Side-chain substitutions in an antibody Fv directed at a cold shock protein

A phenylalanine lies exposed on a β-strand of the target, a cold shock DNA-binding protein and transcriptional regulator from Alphaproteobacteria. The site around it includes a tyrosine, two histidines and several basic side chains. Variants of an antibody Fv directed at this surface were each compared with the parent sequence, meaning the best design up to that step. The structures and outcomes described here were all computed, and none was measured.

Target sequence: METIQDNNRQDENSLTGIVKWFNPGKGYGFIAPDQGGNDIFVHISAVQHAGLRKLNEGERVRFALQQREGRVAAIGIERLH

Starting Fv: VH: QVQLQESGPGLVKPSETLSLTCTVSGFSITLDDWHWVRQAPGKGLEWLGVIHPNGNTNYNTPFTSRLTISVDTSKNQFSLKLSSVTAADTAVYYCARDDIFGDWHWGQGTLVTVSS VL: EIVLTQSPDFQSVTPKEKVTITCRASQSEGFTMHWYQQKPDQSPKLLIKHIDTLVSGIPSRFSGSGSGTDFTLTINSLEAEDAATYYCQQTSYSSSTFGQGTKLEIK

Backbone model:
Amino acid sequence: METIQDNNRQDENSLTGIVKWFNPGKGYGFIAPDQGGNDIFVHISAVQHAGLRKLNEGERVRFALQQREGRVAAIGIERLH
Amino acid sequence: QVQLQESGPGLVKPSETLSLTCTVSGFSITLDDWHWVRQAPGKGLEWLGVIHPNGNTNYNTPFTSRLTISVDTSKNQFSLKLSSVTAADTAVYYCARDDIFGDWHWGQGTLVTVSS
Amino acid sequence: EIVLTQSPDFQSVTPKEKVTITCRASQSEGFTMHWYQQKPDQSPKLLIKHIDTLVSGIPSRFSGSGSGTDFTLTINSLEAEDAATYYCQQTSYSSSTFGQGTKLEIK
Repeated sequence: METIQDNNRQDENSLTGIVKWFNPGKGYGFIAPDQGGNDIFVHISAVQHAGLRKLNEGERVRFALQQREGRVAAIGIERLH
Repeated sequence: QVQLQESGPGLVKPSETLSLTCTVSGFSITLDDWHWVRQAPGKGLEWLGVIHPNGNTNYNTPFTSRLTISVDTSKNQFSLKLSSVTAADTAVYYCARDDIFGDWHWGQGTLVTVSS
Repeated sequence: EIVLTQSPDFQSVTPKEKVTITCRASQSEGFTMHWYQQKPDQSPKLLIKHIDTLVSGIPSRFSGSGSGTDFTLTINSLEAEDAATYYCQQTSYSSSTFGQGTKLEIK
């Protein structure tokens, strides 16, 4: 299955999950992945890149993972219904 | 450890183009966001613009007509060009890495003087 | 564009005293907030990220807080080495803005 965006993306995996919380005043939050495991950090920059202003608790999203220095964050955010 | 180093001419004549390069070591420039910030002598920090991994740029409004930020992936560098400079563009110029966690990492800065 | 207004512009402070620097944002959402210390001829040094997270290696006398449009950097017992200029920064995907700076001097 292709990624949600074109082939220029750095992460080819596409995950789904539920927004656990997002604090637009602090500029970050966490997604609980459907496959389980640790909650995934998401920064407001990734949310805004997707054309969104914020995420709401309980929303379903599609996202990709990227890793930096042993830490992981969600990118490529897409709202699901 | 990721390091950023600005380089370019320290003196630029009025009306000419100021051109700087930021060399990134220890990390791929095709990842994360890359910013230019400047600081005129005795003044505060002024954000100039950003280039994203997909090549898109966003510039601070006063600079949209004069500023170009570009990347050279083969050299792991990104660059700033500011056209039609005046004495008001004399400043220390910083490059900065904005990682996917929102943490900022700064270069050491380079002074550019605009003078005849 | 998000405008940041710091207060005060300048403060002369006795060592060991508590210092409070404020930053007011023109809007309450859509960014994250950082605090920097800058000494002469140095690049800005990140102190506090994401409003209230102390950066590793920064002394615990520094703290950040805030909500809505009002943000605060606190130095709980000023040391001589804390004489510097302090900046708040908002940053988002498409832009960043800095406050005008607050210069701290030791009496």

Residues are numbered sequentially along each chain, not by an antibody convention. Fv residues are marked heavy or light, and unmarked residues belong to the target.

Step 1. Heavy I100Y/G102S, in CDR-H3, left predicted affinity about the same, and the parent sequence was kept. The isoleucine had rested against Q66, R68 and A73, whereas the larger tyrosine met A46, Q66 and I75. The serine, like the glycine before it, only grazed H43. The light chain gained contacts with G27, F41 and H43 but lost the salt bridge from light D52 to K26, so gains and losses may have cancelled.

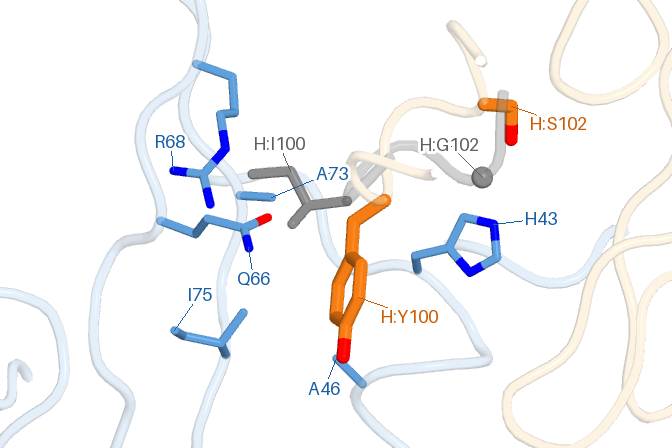
Heavy I100Y/G102S with H43, A46, Q66, R68, A73 and I75, showing old side chains in gray, new ones in orange and target residues in blue. These views use one predicted model apiece and draw its polar contacts as dashes; the text counts only contacts that most of the models share.

Step 2. With heavy F101W/light T32V the modelled interface improved, and this variant became the parent sequence. In CDR-H3, tryptophan kept the phenylalanine's contacts with F41, R68, R71, V72 and A73 and added a hydrogen bond to the V72 backbone. In CDR-L1, valine gave up the threonine's hydrogen bond to the K26 backbone and lay against G27. Light H50 also engaged H43, while light-chain contacts with P24 and S45 lapsed. This step alone could not apportion credit between the substitutions.

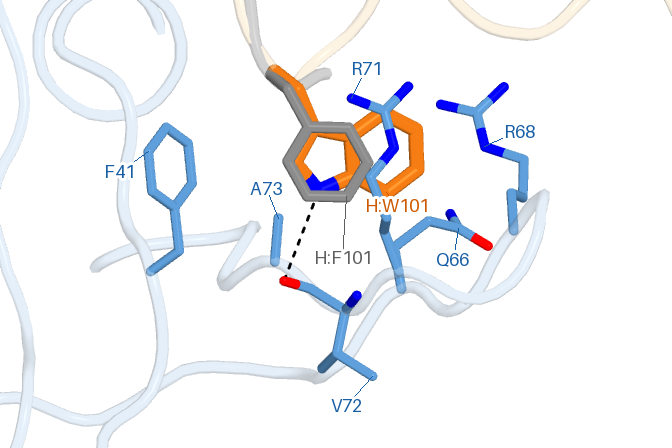
Heavy F101W among F41, Q66, R68, R71, V72 and A73.

Step 3. Heavy I100G was inferior by the score and was set aside. Glycine made a backbone hydrogen bond to H43, but the isoleucine's packing against Q66, R68 and A73 disappeared. The new bond probably could not repay the loss of buried surface and the added flexibility of the loop.

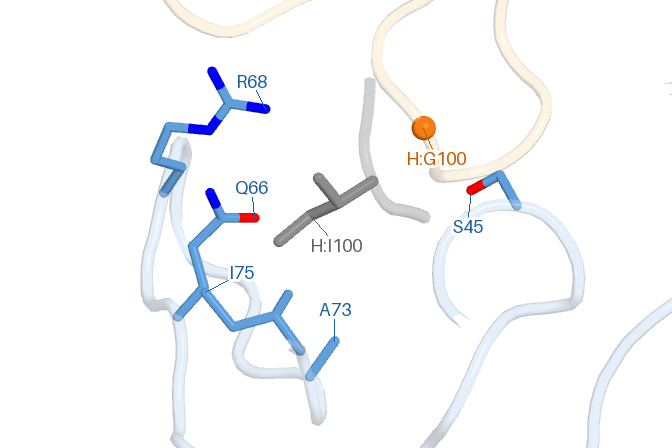
Heavy I100G with S45, Q66, R68, A73 and I75.

Step 4. On introducing heavy W101Q, predicted affinity fell sharply, and the parent sequence stood. The variant could not be placed reliably on the target, so its contacts were unknown. A flexible, polar amide was presumably a poor replacement for a broad ring lying against F41, V72, A73 and two arginines.

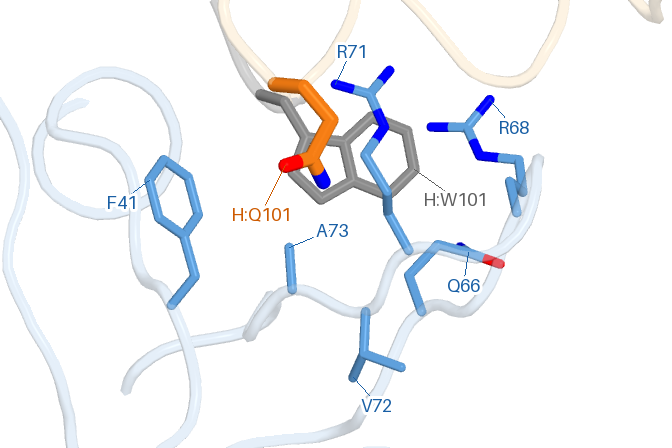
Heavy W101Q, laid onto the parent pose, with F41, R68, R71, V72 and A73.

Step 5. Heavy D32E, in CDR-H1, raised predicted affinity and was carried forward. Both acids formed a salt bridge with R68, but the extra methylene of glutamate may have let the loop sit more comfortably while holding it. Heavy D33 now packed against H49, and light V32 against K26. In exchange, heavy L31 left R68, light E29 lost a salt bridge with R53, and light Y93 lost a backbone hydrogen bond to Q48.

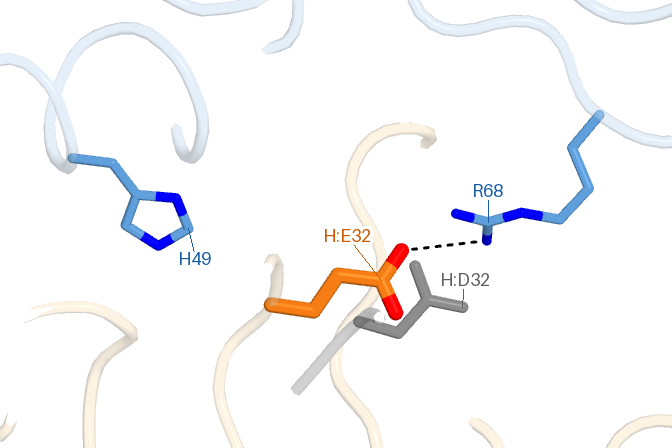
Heavy D32E with H49 and R68.

Step 6. Light T53E, in CDR-L2, made no appreciable difference by the score and was not retained. Either side chain merely brushed Y28, which suggested a peripheral position able to accept a charge. Nearby, light H50 traded its packing against H43 for a backbone hydrogen bond to K26.

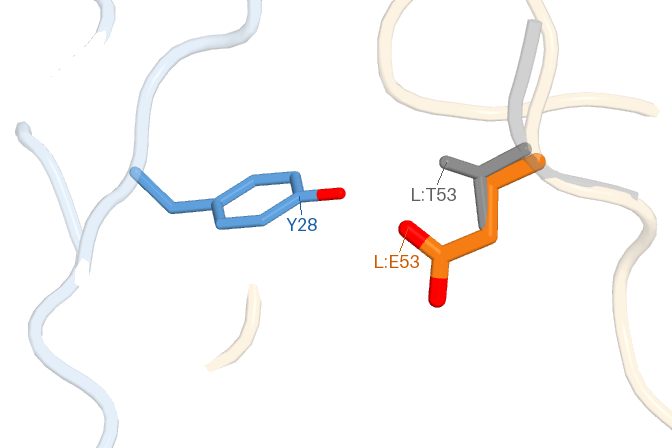
Light T53E beside Y28.

Step 7. After heavy F27N, in CDR-H1, predicted affinity held level, and the parent sequence was unchanged. Asparagine touched R68 as phenylalanine had done, so this contact apparently did not require an aromatic ring.

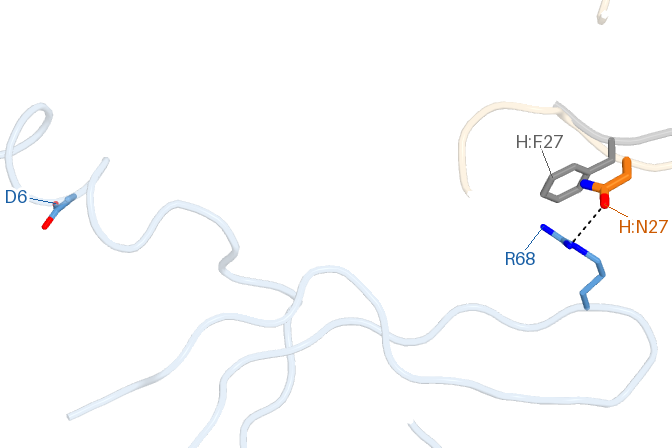
Heavy F27N with D6 and R68.

Step 8. With heavy W101M/light H50D the modelled interface deteriorated severely, and the pair was rejected. No dependable pose emerged. In the parent, the tryptophan had covered the patch around F41, while light H50, in CDR-L2, lay against K26, Y28 and H43 and hydrogen-bonded to the last. Two rings were removed at once, and either loss might have been responsible.

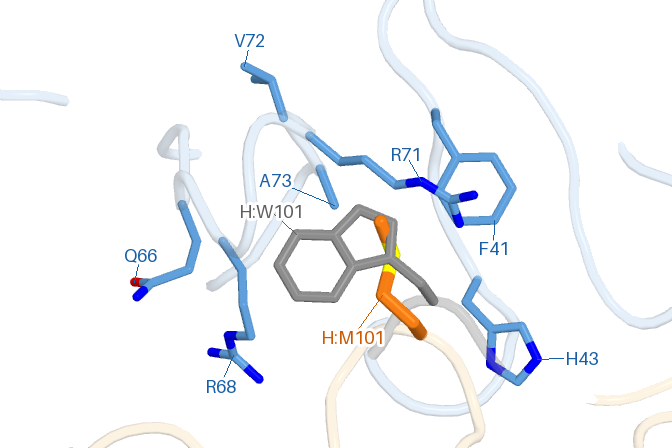
Heavy W101M with F41, H43, R68, R71, V72 and A73.

Step 9. Heavy D33Y, in CDR-H1, lowered predicted affinity and was dropped. The aspartate had both touched and hydrogen-bonded to H49, whereas tyrosine lay against S45. Heavy P53 also lost contact with H49, and light V32 with K26. New light-chain hydrogen bonds to Q48 and H49 did not make up the difference, suggesting that a compact acceptor suited this histidine of the target's helix better than a bulky ring.

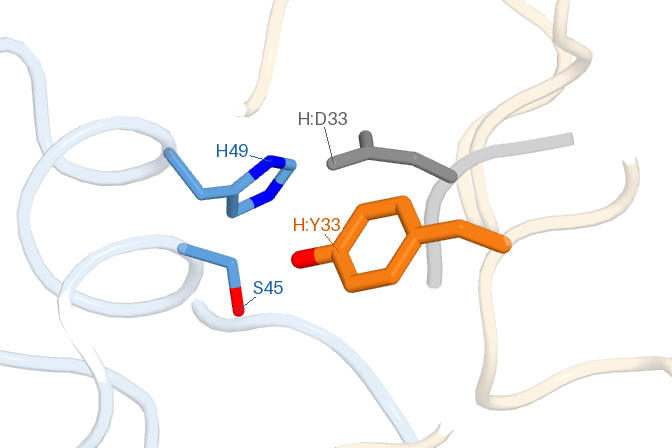
Heavy D33Y with S45 and H49.

Step 10. Heavy I100V was about equal to the parent sequence by the score, and isoleucine stayed. Contacts with Q66 and A73 gave way to packing against I75. In this background the shorter branched side chain seemed to find comparable nonpolar surface.

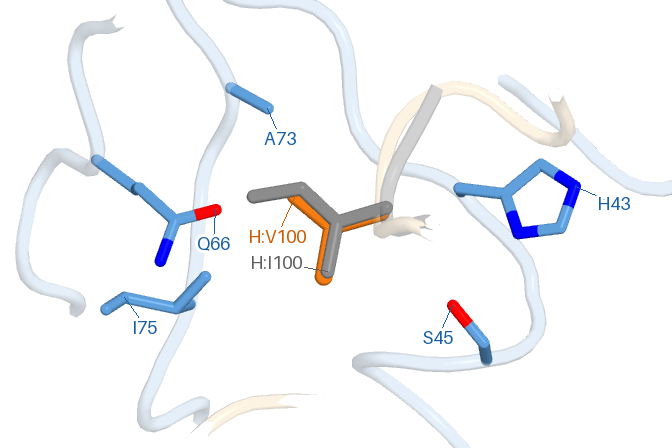
Heavy I100V with H43, S45, Q66, A73 and I75.

Step 11. Light H50V caused a steep fall in predicted affinity and was discarded. The complex could no longer be modelled with confidence. Valine offered neither a flat ring to lay against K26, Y28 and H43 nor a polar atom to bond with H43, and either feature may have mattered. Changing this position was thus costly even with heavy W101 intact.

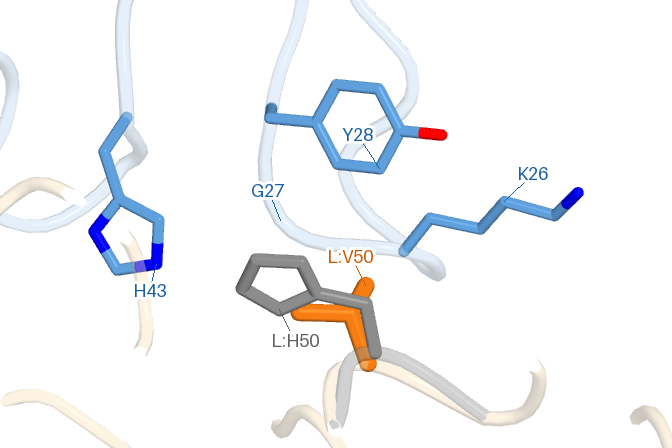
Light H50V, laid onto the parent pose, with K26, G27, Y28 and H43.

Step 12. Light V32Y/D52K was far inferior by the score and was not adopted. Both original residues had engaged K26, the valine by packing and the CDR-L2 aspartate by a salt bridge. Tyrosine instead reached I44 and hydrogen-bonded to the P24 backbone, while lysine found no stable partner. The Fv shifted, separating heavy F27 and heavy E32 from R68 and breaking the bond from heavy D33 to H49, although new heavy-chain contacts formed with H49 and I75. Added bulk, repulsion from K26, or both could have moved it.

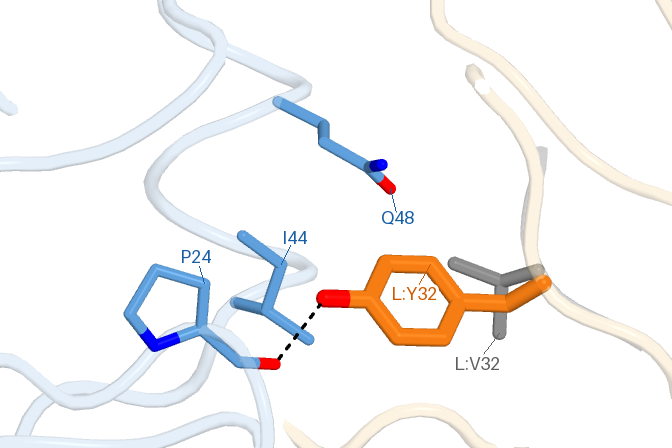
Light V32Y, with the parent laid onto the new pose, near P24, I44 and Q48.

Step 13. Under heavy D33R/light V32L the modelled interface deteriorated greatly, and the parent sequence was kept. With no trustworthy pose, the cause remained uncertain. Arginine replaced the short acidic partner of H49 with a long cation, and leucine may have crowded the loop bearing K26, but neither was tested alone.

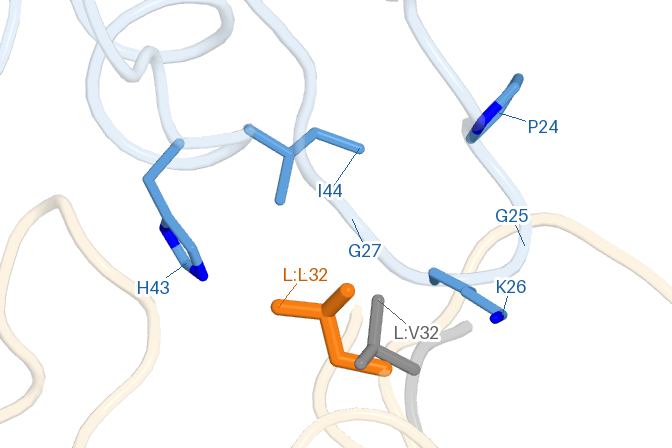
Light V32L, laid onto the parent pose, with P24, G25, K26, G27, H43 and I44.

Step 14. Heavy W101E sent predicted affinity far down and was rejected. No reliable arrangement of the complex was found. An acid might have seemed a natural partner for R68 and R71, but the result suggested that charge could not replace a ring's packing against these arginines and their nonpolar neighbors.

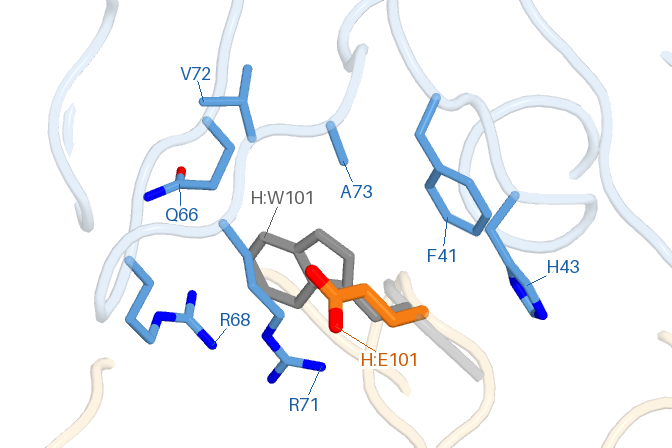
Heavy W101E, laid onto the parent pose, with F41, R68, R71, V72 and A73.

Step 15. Heavy W101H proved markedly inferior by the score, and tryptophan remained. The placement of the Fv was again uncertain. Histidine is aromatic but small and polar, so a ring alone was apparently insufficient without enough hydrophobic surface.

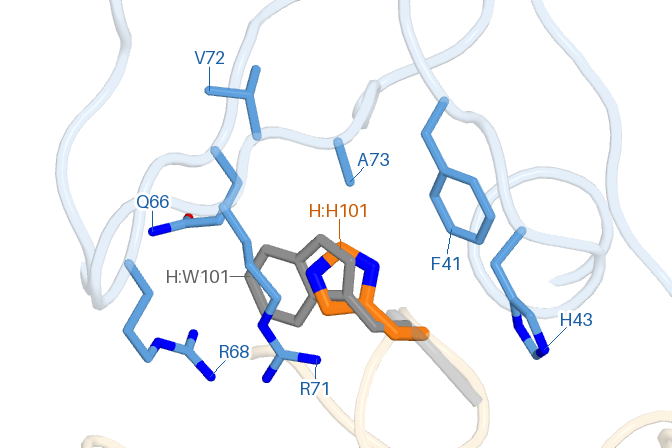
Heavy W101H, laid onto the parent pose, with F41, R68, R71, V72 and A73.

Step 16. With heavy W101S/G102N, predicted affinity fell a long way, and neither substitution was kept. No credible pose was obtained. Serine removed nearly all of the side chain that had covered the F41 patch, a likely cause given the earlier single substitutions there. Replacing the glycine beside H43 may also have strained the loop.

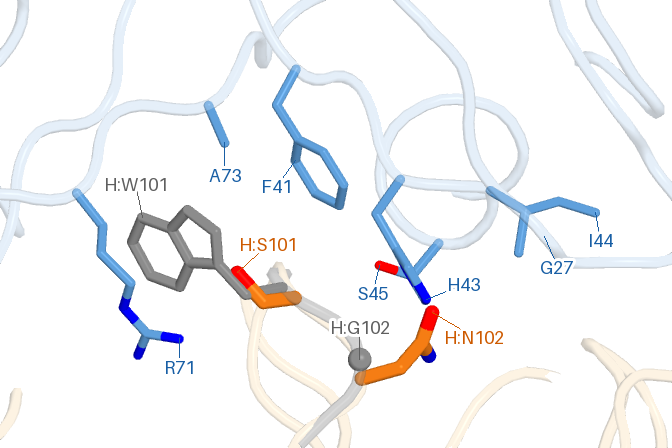
Heavy W101S/G102N, laid onto the parent pose, with F41, H43, I44, S45, R71 and A73.

Step 17. Heavy W101F, a return to the starting residue, was superior by the score and gave the new parent sequence. Phenylalanine retained F41, R68, R71, V72 and A73, giving up Q66. Heavy I100 regained R68 and heavy R97 formed a salt bridge with E69, although heavy D99 lost its bridge to R71 and sat near the like-charged E69. The smaller ring may have let CDR-H3 settle more favorably. The result also suggested that light T32V had supplied the gain in step 2, though the background had since changed.

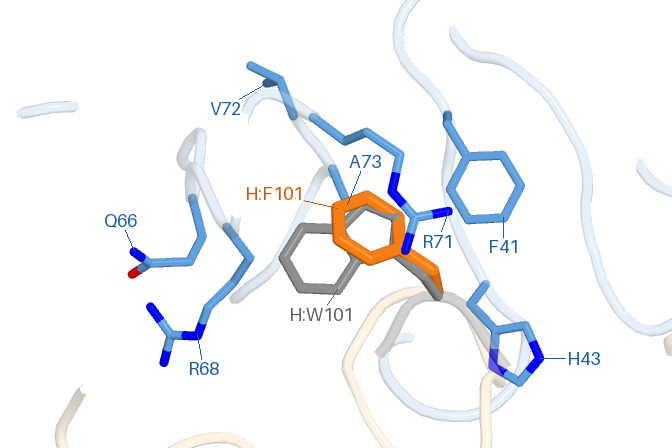
Heavy W101F with F41, Q66, R68, R71, V72 and A73.

Step 18. Heavy I100V, now beside heavy F101, made the modelled interface deteriorate, and isoleucine was retained. Valine touched A73 and I75 but not Q66 or R68. Heavy L31 also lost Q66, and the bridge from heavy R97 to E69 broke. The same substitution had been neutral in step 10, perhaps because tryptophan then covered Q66 and the isoleucine had no R68 contact to lose.

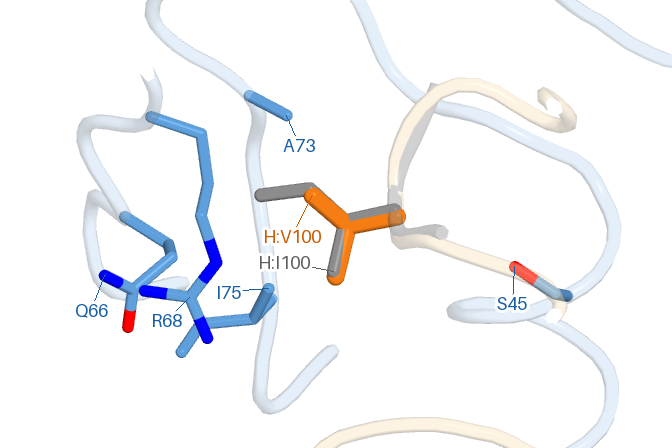
Heavy I100V with S45, Q66, R68, A73 and I75.

The best design was that of step 17, which differed from the start only by heavy D32E/light T32V. It was far superior to the starting Fv by the score, and its interface was predicted with confidence.

Final Fv: VH: QVQLQESGPGLVKPSETLSLTCTVSGFSITLEDWHWVRQAPGKGLEWLGVIHPNGNTNYNTPFTSRLTISVDTSKNQFSLKLSSVTAADTAVYYCARDDIFGDWHWGQGTLVTVSS VL: EIVLTQSPDFQSVTPKEKVTITCRASQSEGFVMHWYQQKPDQSPKLLIKHIDTLVSGIPSRFSGSGSGTDFTLTINSLEAEDAATYYCQQTSYSSSTFGQGTKLEIK

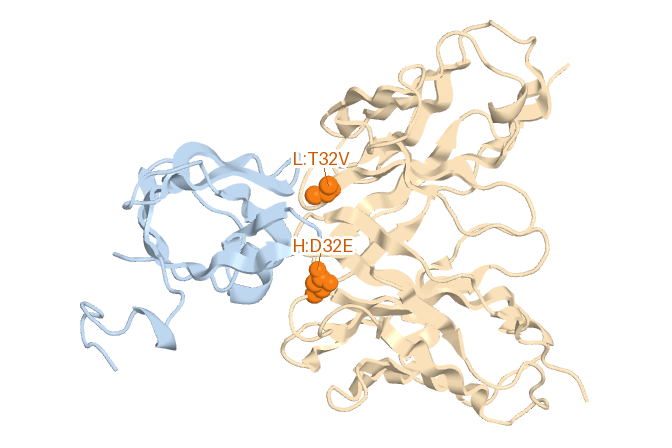
The whole final complex, with the target in pale blue, the Fv in pale orange and the side chains that differ from the start as orange spheres.

The predictions favored a binder that placed a hydrophobic aromatic ring at heavy 101 against F41, R68, R71, V72 and A73, with phenylalanine preferred to tryptophan in the direct comparison. Beside it, isoleucine at heavy 100 reached Q66, R68 and A73, and histidine at light 50 provided another anchor at K26, Y28 and H43. Around this core, the favored design paired glutamate at heavy 32 with R68 and aspartate at heavy 33 with H49. It also kept salt bridges from heavy D103 to R71 and from light D52 to K26, with a compact valine at light 32 against the same lysine. Heavy 27 and light 53 tolerated the substitutions tried.

The predictions disfavored polar or charged residues at heavy 101, glycine at heavy 100 (or valine there when beside heavy F101), tyrosine at heavy 33 and loss of the histidine at light 50. They also disfavored a larger residue at light 32 combined with an acid-to-base change at heavy 33 or light 52, although those effects were never separated.